# Minibinder mutants against a DM2 domain

The starting design was an 85-residue, three-helix minibinder that lay against a DM2 domain-containing protein from Mesangiospermae, mainly through its first and third helices.

Target sequence: MLPQRVKRAITENPKKLANLIDLANLPSTLREFVGQSQISRLGCFMRVWSYIKANNLQDPNNKNVVICDDKLRSILLGKPRVELAELPALIKLHFPKERK

Starting design: NDDDVVLSDDNKDWMEAMIYFVLDDNGVPATKRVRKRLRRVYRRAFREFEEHKAENGGGLSDEQRKEYLGVSAAVLMYSAVEAMQ

Predicted starting complex, target first:
């Protein structure tokens, strides 16, 4: 199903891509948000993004800003507003340290 | 060119969010030049994924399609970032 270029990229860098796609255990707050005990880092980011879009949480006057509801604040350090640029780092805080 | 690929507003938003995710995961600053490069990577991935739509039997839901594109784009962006290092 995946394009040939993607398959080749995966085989060239399996260790780094494993950190991206492998399932990781979730802390309780993120687990409640996601509805699963394990999810990949990419999967978690996709779920958070899907939640943001489904609930129209982007600032209509500035699409680079997310206006957090109570559920998002519970996983984003209680912040009422976050920029798209900072979102990955805030989510990453829930996961174990990166392997090199 | 890949710049000619037309993306919906929701897809453009997702592209930008994915770029920030990949750059943060790789510890690379989100400069204008780097983001522009990754937008081209995403648009190329989008076009190629649409070209393979019929080969997949056309049976994928919209959610499955988004997931495959998301994974494909992320993998290609990851490789592109490594090549810039």
């Amino acid at each position: 199903m995946l394009p040939q270029r993607v398959k080749r990229a995966i085989t060239e860098n399996p260790k780094k891509l494993a950190n991206l796609i492998d399932l990781a255990n979730l802390p309780s707050t993120l687990r409640e948000f996601v509805g699963q005990s394990q999810i990949s880092r990419l999967g978690c980011f996709m779920r958070v993004w899907s939640y943001i879009k489904a609930n129209n949480l982007q600032d209509p006057n500035n699409k680079n800003v997310v206006i957090c509801d109570d559920k998002l604040r519970s996983i984003l350090l209680g912040k009422p507003r976050v920029e798209l640029a900072e979102l990955p780092a805030l989510i990453k805080l829930h996961f174990p340290k990166e392997r090199k | 060119n890949d710049d000619d690929v037309v993306l919906s507003d929701d897809n453009k938003d997702w592209m930008e969010a994915m770029i920030y995710f990949v750059l943060d995961d790789n510890g690379v600053p989100a400069t204008k030049r780097v983001r522009k490069r990754l937008r081209r990577v995403y648009r190329r991935a989008f076009r190629e994924f649409e070209e393979h739509k019929a080969e997949n039997g056309g049976g994928l839901s919209d959610e499955q399609r988004k997931e495959y594109l998301g994974v494909s784009a992320a993998v290609l962006m990851y490789s592109a970032v490594e090549a810039m290092q």

On binder helix 1, W14, A17 and F21 covered a hydrophobic surface around target L42, F45 and W49, flanked by aspartates paired with target lysines and R41. On helix 3, V75 and Y78 met a patch formed by target V6, I10, L17 and L20. All structures, gains, losses and ties described here were computed, not measured.

## 1. A17I and R44D

Binder A17 rested against target F45 and W49, while binder R44 lay against the like-charged target R5. For the double mutant, predicted affinity declined, and the starting design remained the running best.

I17 additionally reached target L84, D44 only grazed R5, and binder W14 lost contact with F45. The branched isoleucine may have crowded helix 1, although the two mutations were not separated.

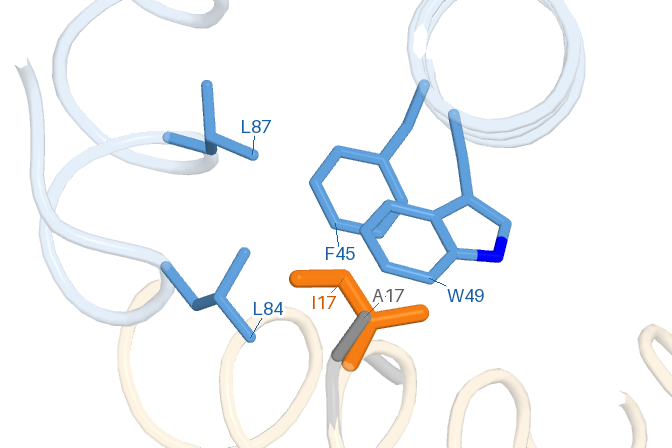
A17I, with the old side chain in gray, the new one in orange and target F45, W49 and L84 in blue. Dashes in these pictures mark polar contacts in a single prediction; the text follows the consensus of the predictions, so the two can differ.

## 2. F21S and Y78R

Binder F21 sat among target L20, R41, L42, F45 and P88, and binder Y78 lay on target K16, L17 and L20. This pair, compared with the running best, was predicted to reduce affinity greatly and was dropped.

S21 scarcely reached F45 and P88, while R78 met target N13 and brought a positive charge near K16. Binder A74 and V75 also lost contacts. Stripping aromatic cover from both hydrophobic patches probably explained the large loss.

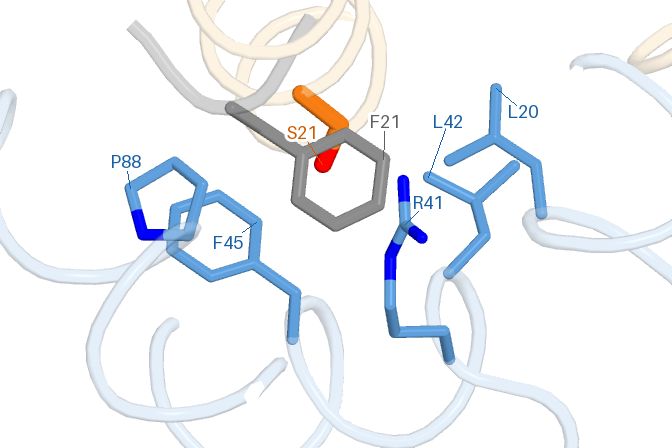
F21S among target L20, R41, L42, F45 and P88.

## 3. E82S

Binder E82, near the end of helix 3, hydrogen-bonded to target N13 and formed a salt bridge with K16. Applied to this binder, E82S was predicted to be neutral for binding and was not kept.

Serine only brushed those residues. The original polar bonds may have contributed little because water competes for such groups.

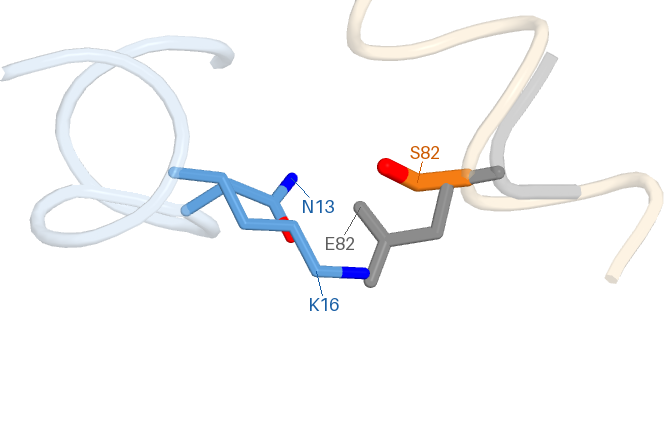
E82S beside target N13 and K16.

## 4. D25Q and A83K

Binder D25 formed a salt bridge with target R41 but also sat near the acidic E98; binder A83 had no stable contact. The predictions suggested that these mutations might make the binder more potent, and the mutant became the running best.

Q25 lightly touched target N19, R41, K92 and E98, while K83 stayed unengaged. Relief of repulsion from E98 may have outweighed the lost bridge, but a contribution from A83K could not be excluded.

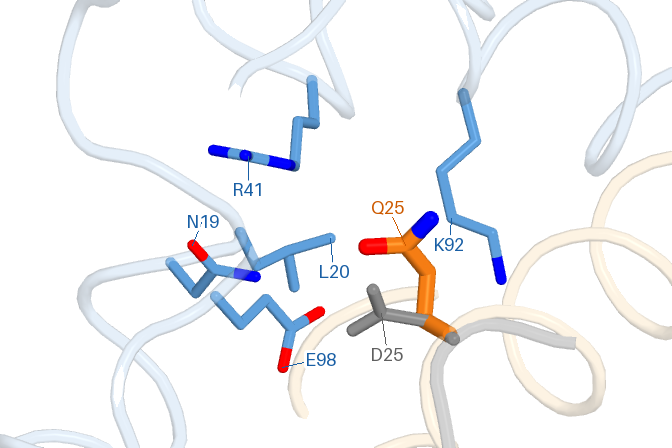
D25Q near target N19, R41, K92 and E98.

## 5. Q64E and Y78A

On binder helix 3, Q64 had no lasting target contact and Y78 leaned on target L17 and L20. With both mutations, predicted binding held steady, and neither was carried forward.

E64 found no partner, and A78 hardly reached L17. The tyrosine ring therefore seemed dispensable, despite its packing.

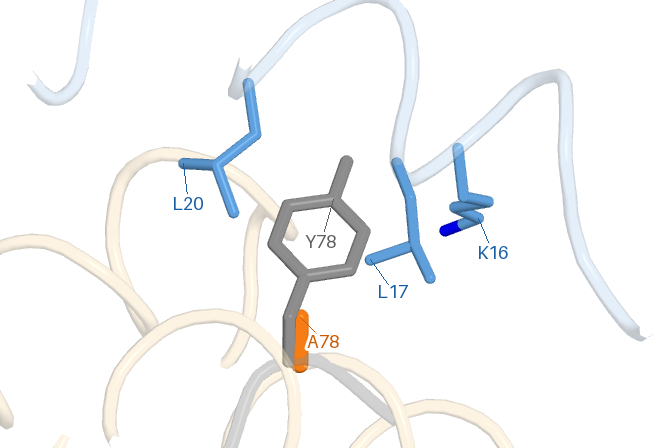
Y78A beside target K16, L17 and L20.

## 6. W14N

Binder W14 lay across target F45, M46 and W49. Replacing it with asparagine raised predicted affinity, making this mutant the running best.

N14 hydrogen-bonded to W49, binder M18 gained contact with M46, and binder D13 lost its contact with W49. Removing the bulky ring may have let helix 1 settle more comfortably; the hydrogen bond was not necessarily the cause.

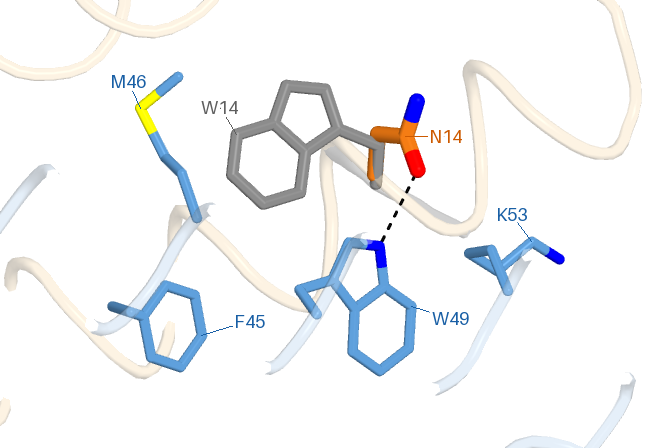
W14N facing target F45, M46, W49 and K53.

## 7. Y68F

Binder Y68, on helix 3, touched target M1. For the Y68F mutant, computed affinity stayed level, so tyrosine was retained.

F68 kept the M1 contact, suggesting that the ring sufficed without its hydroxyl. Elsewhere, binder V71 lost contact with target L2, and binder Y78 and E82 lost interactions with K16, at no evident cost.

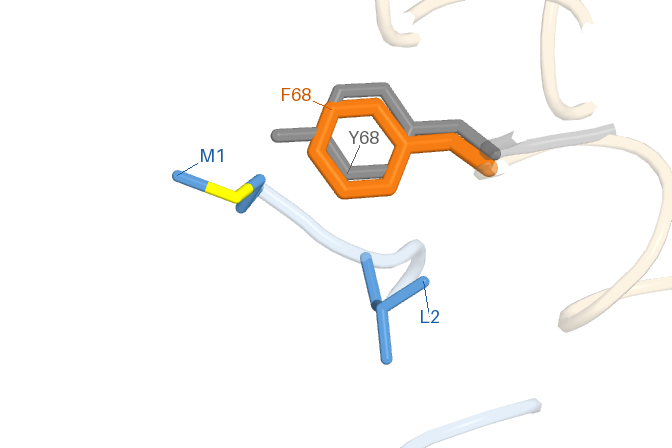
Y68F next to target M1 and L2.

## 8. A17L

The methyl group of binder A17 faced target F45 and W49. A17L, compared with the running best, was predicted to reduce affinity and was set aside.

The leucine also reached target L84, while binder Y78 lost its hydrogen bond to the target K16 backbone. Together with the earlier isoleucine mutant, this suggested that the helix sat too close here to accommodate a large side chain.

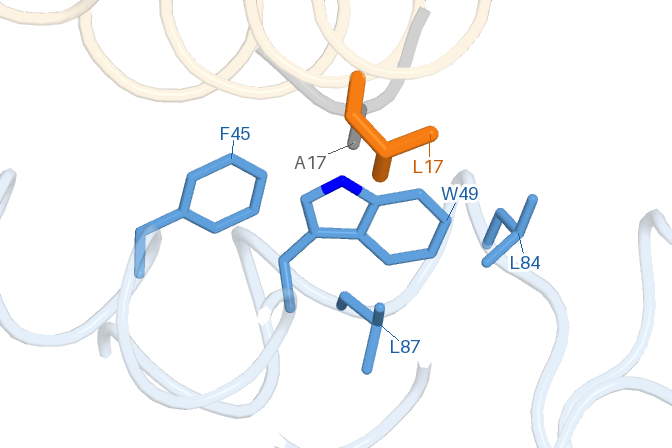
A17L against target F45, W49 and L84.

## 9. N14I and L76E

Binder N14 hydrogen-bonded to target W49, and binder L76 rested on target R5 and V6. Applied together, the mutations were predicted to be neutral for binding and were not adopted.

I14 made nonpolar contact with W49, E76 formed a salt bridge with R5, and binder M18 shifted from target L42 and M46 to F45. Unless opposing effects cancelled, being smaller than tryptophan seemed more important at position 14 than hydrogen bonding.

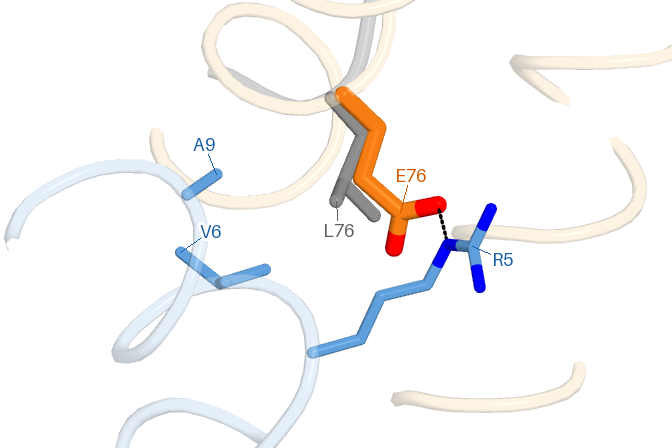
L76E near target R5, V6 and A9.

## 10. A74M

Binder A74, on helix 3, sat against target L42. With A74M, modelled binding weakened, and alanine stayed.

Methionine kept L42 and added target L20, but binder M18, Y68 and V71 lost contacts with target L42, M1 and L2, respectively. The longer side chain probably acted as a wedge, gaining local contact at the expense of the wider fit.

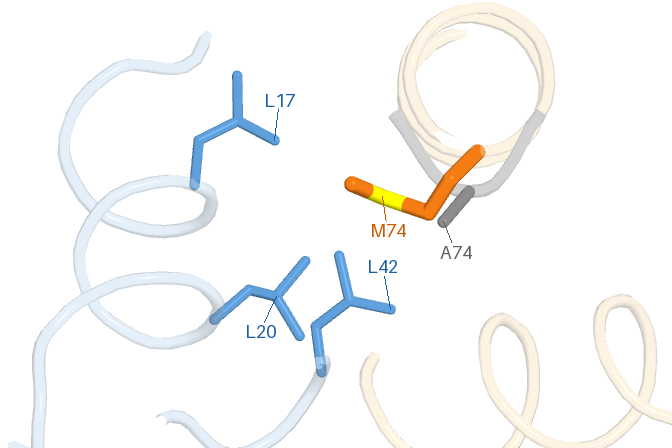
A74M among target L17, L20 and L42.

## 11. R44L

Binder R44, on helix 2, lay against the positively charged target R5. The predictions indicated that R44L might leave the binder equally potent, and the running best stood.

L44 still touched R5, and binder E48 gained contact with target P3. The repulsion between the arginines had apparently cost little.

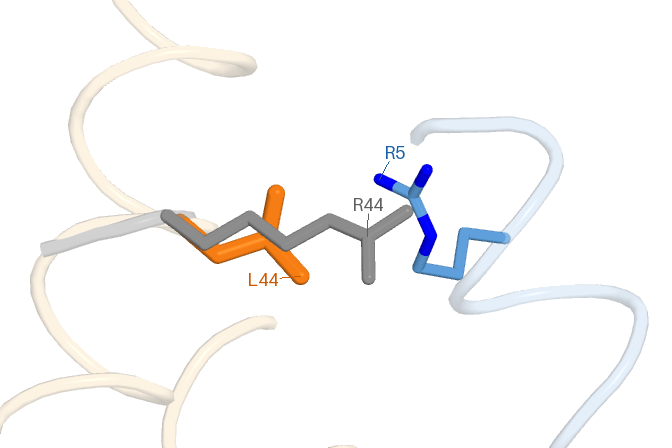
R44L beside target R5.

## 12. K53I and S79L

Binder K53, on helix 2, had no persistent target contact, and binder S79, on helix 3, just grazed target A9. Together, the mutations raised predicted affinity, and both entered the running best.

L79 nestled against target N13, K16 and L17, whereas I53 only brushed M1. Binder H52 and Y68 gained hydrogen bonds to the target backbone at L2 and M1, respectively. Leucine filling unused space was a plausible cause, though I53 may have helped seat the target's N-terminus.

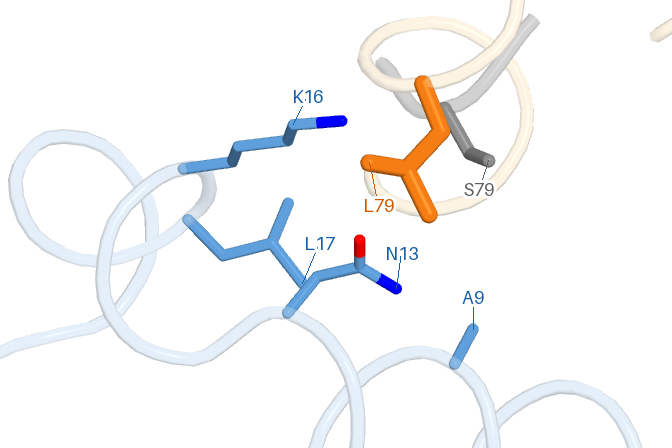
S79L among target A9, N13, K16 and L17.

## 13. N26E

Binder N26, on helix 1, made no regular contact with the target. For the N26E mutant, predicted affinity was essentially unchanged, and the mutation was left out.

Glutamate also found no stable partner, which probably explained the tie.

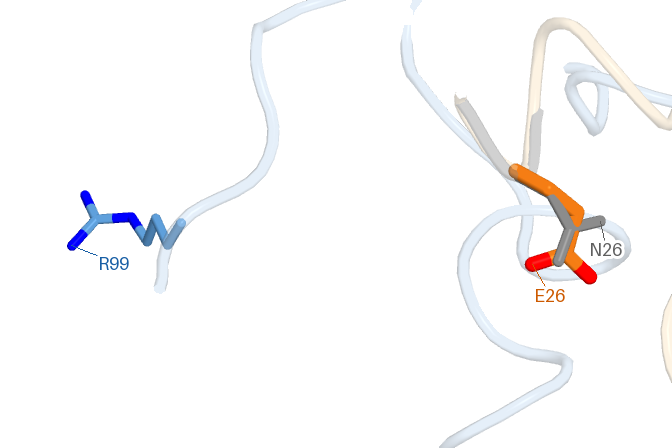
N26E shown with target R99.

## 14. N14D and K66F

Binder N14 hydrogen-bonded to target W49, while binder K66 had no settled contact. The pair, compared with the running best, was predicted to preserve affinity and was not kept.

D14 retained the hydrogen bond and formed a salt bridge with target K53, but binder D13 lost its own bridge to that lysine, so one may simply have replaced the other. F66 met target M46, W49 and S50; the contacts did not explain why this brought no net gain.

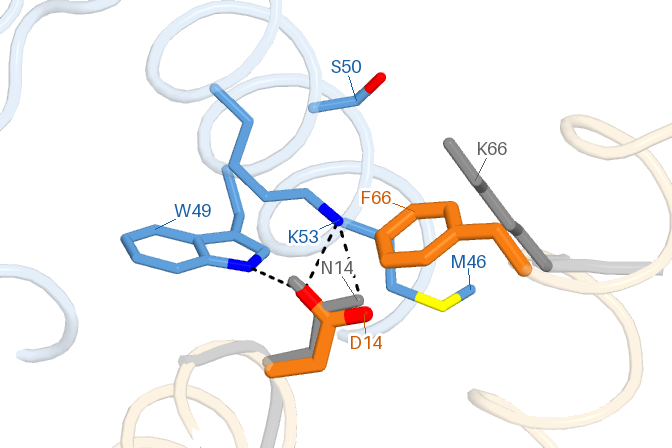
N14D and K66F with target M46, W49, S50 and K53.

## 15. D9E and H52Y

Binder D9 scarcely reached target K63, and binder H52 lay along target M1, L2 and P3, hydrogen-bonding to the L2 backbone. Applied to this binder, the mutations were predicted to be neutral for binding, and neither was retained.

Y52 reproduced the histidine's contacts, and E9 formed a salt bridge with K63. A bridge to a flexible loop lysine may have been worth little.

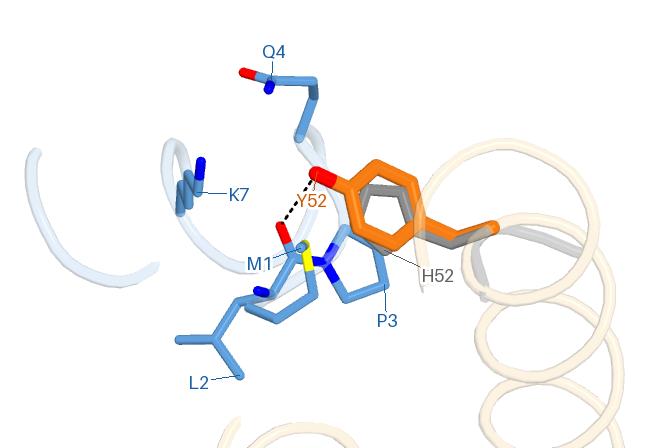
H52Y alongside target M1, L2 and P3.

## 16. F21L

Binder F21 contacted target L20, R41, L42, F45 and P88. With F21L, computed binding held steady, and phenylalanine stayed.

Leucine kept L42, F45 and P88, suggesting that hydrophobic cover of these residues was enough without an aromatic ring.

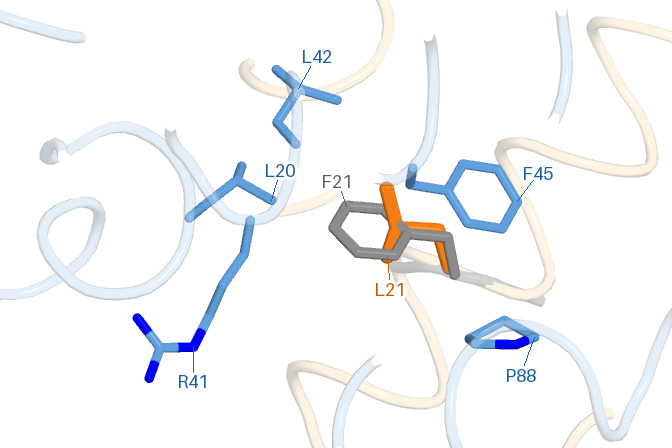
F21L among target L20, R41, L42, F45 and P88.

## The overall best design

Mutant 12, carrying W14N, D25Q, K53I, S79L and A83K, was the overall best. It was predicted to bind far better than the starting design, with a confidently modelled interface.

Final sequence: NDDDVVLSDDNKDNMEAMIYFVLDQNGVPATKRVRKRLRRVYRRAFREFEEHIAENGGGLSDEQRKEYLGVSAAVLMYLAVEKMQ

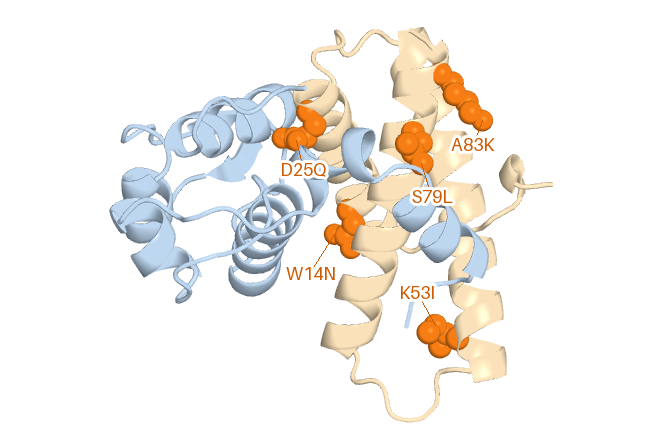
The final complex, with the target in pale blue, the binder in pale orange and side chains that differ from the start as orange spheres.

## What this target wants from a binder

The predictions favored a closely fitted hydrophobic core. Binder A17, M18, F21 and A74 covered the surface around target L42, F45, M46 and W49, while binder V75 and L79 covered the patch around target L17. Position 21 accepted phenylalanine or leucine, positions 17 and 74 did best as alanine, and position 14 preferred asparagine to tryptophan, with isoleucine and aspartate tolerated in double mutants. Neutral Q25 and hydrophobic L79 were also favored, though each arrived with a second mutation.

At the rim, binder D10, D13, D24 and E48 paired with basic target residues, and binder H52 and Y68 held the target's N-terminus. Mutants with new salt bridges brought no predicted gain.

The predictions argued against bulky side chains at binder positions 17 and 74, tryptophan at 14, and the combination of serine at 21 with arginine at 78.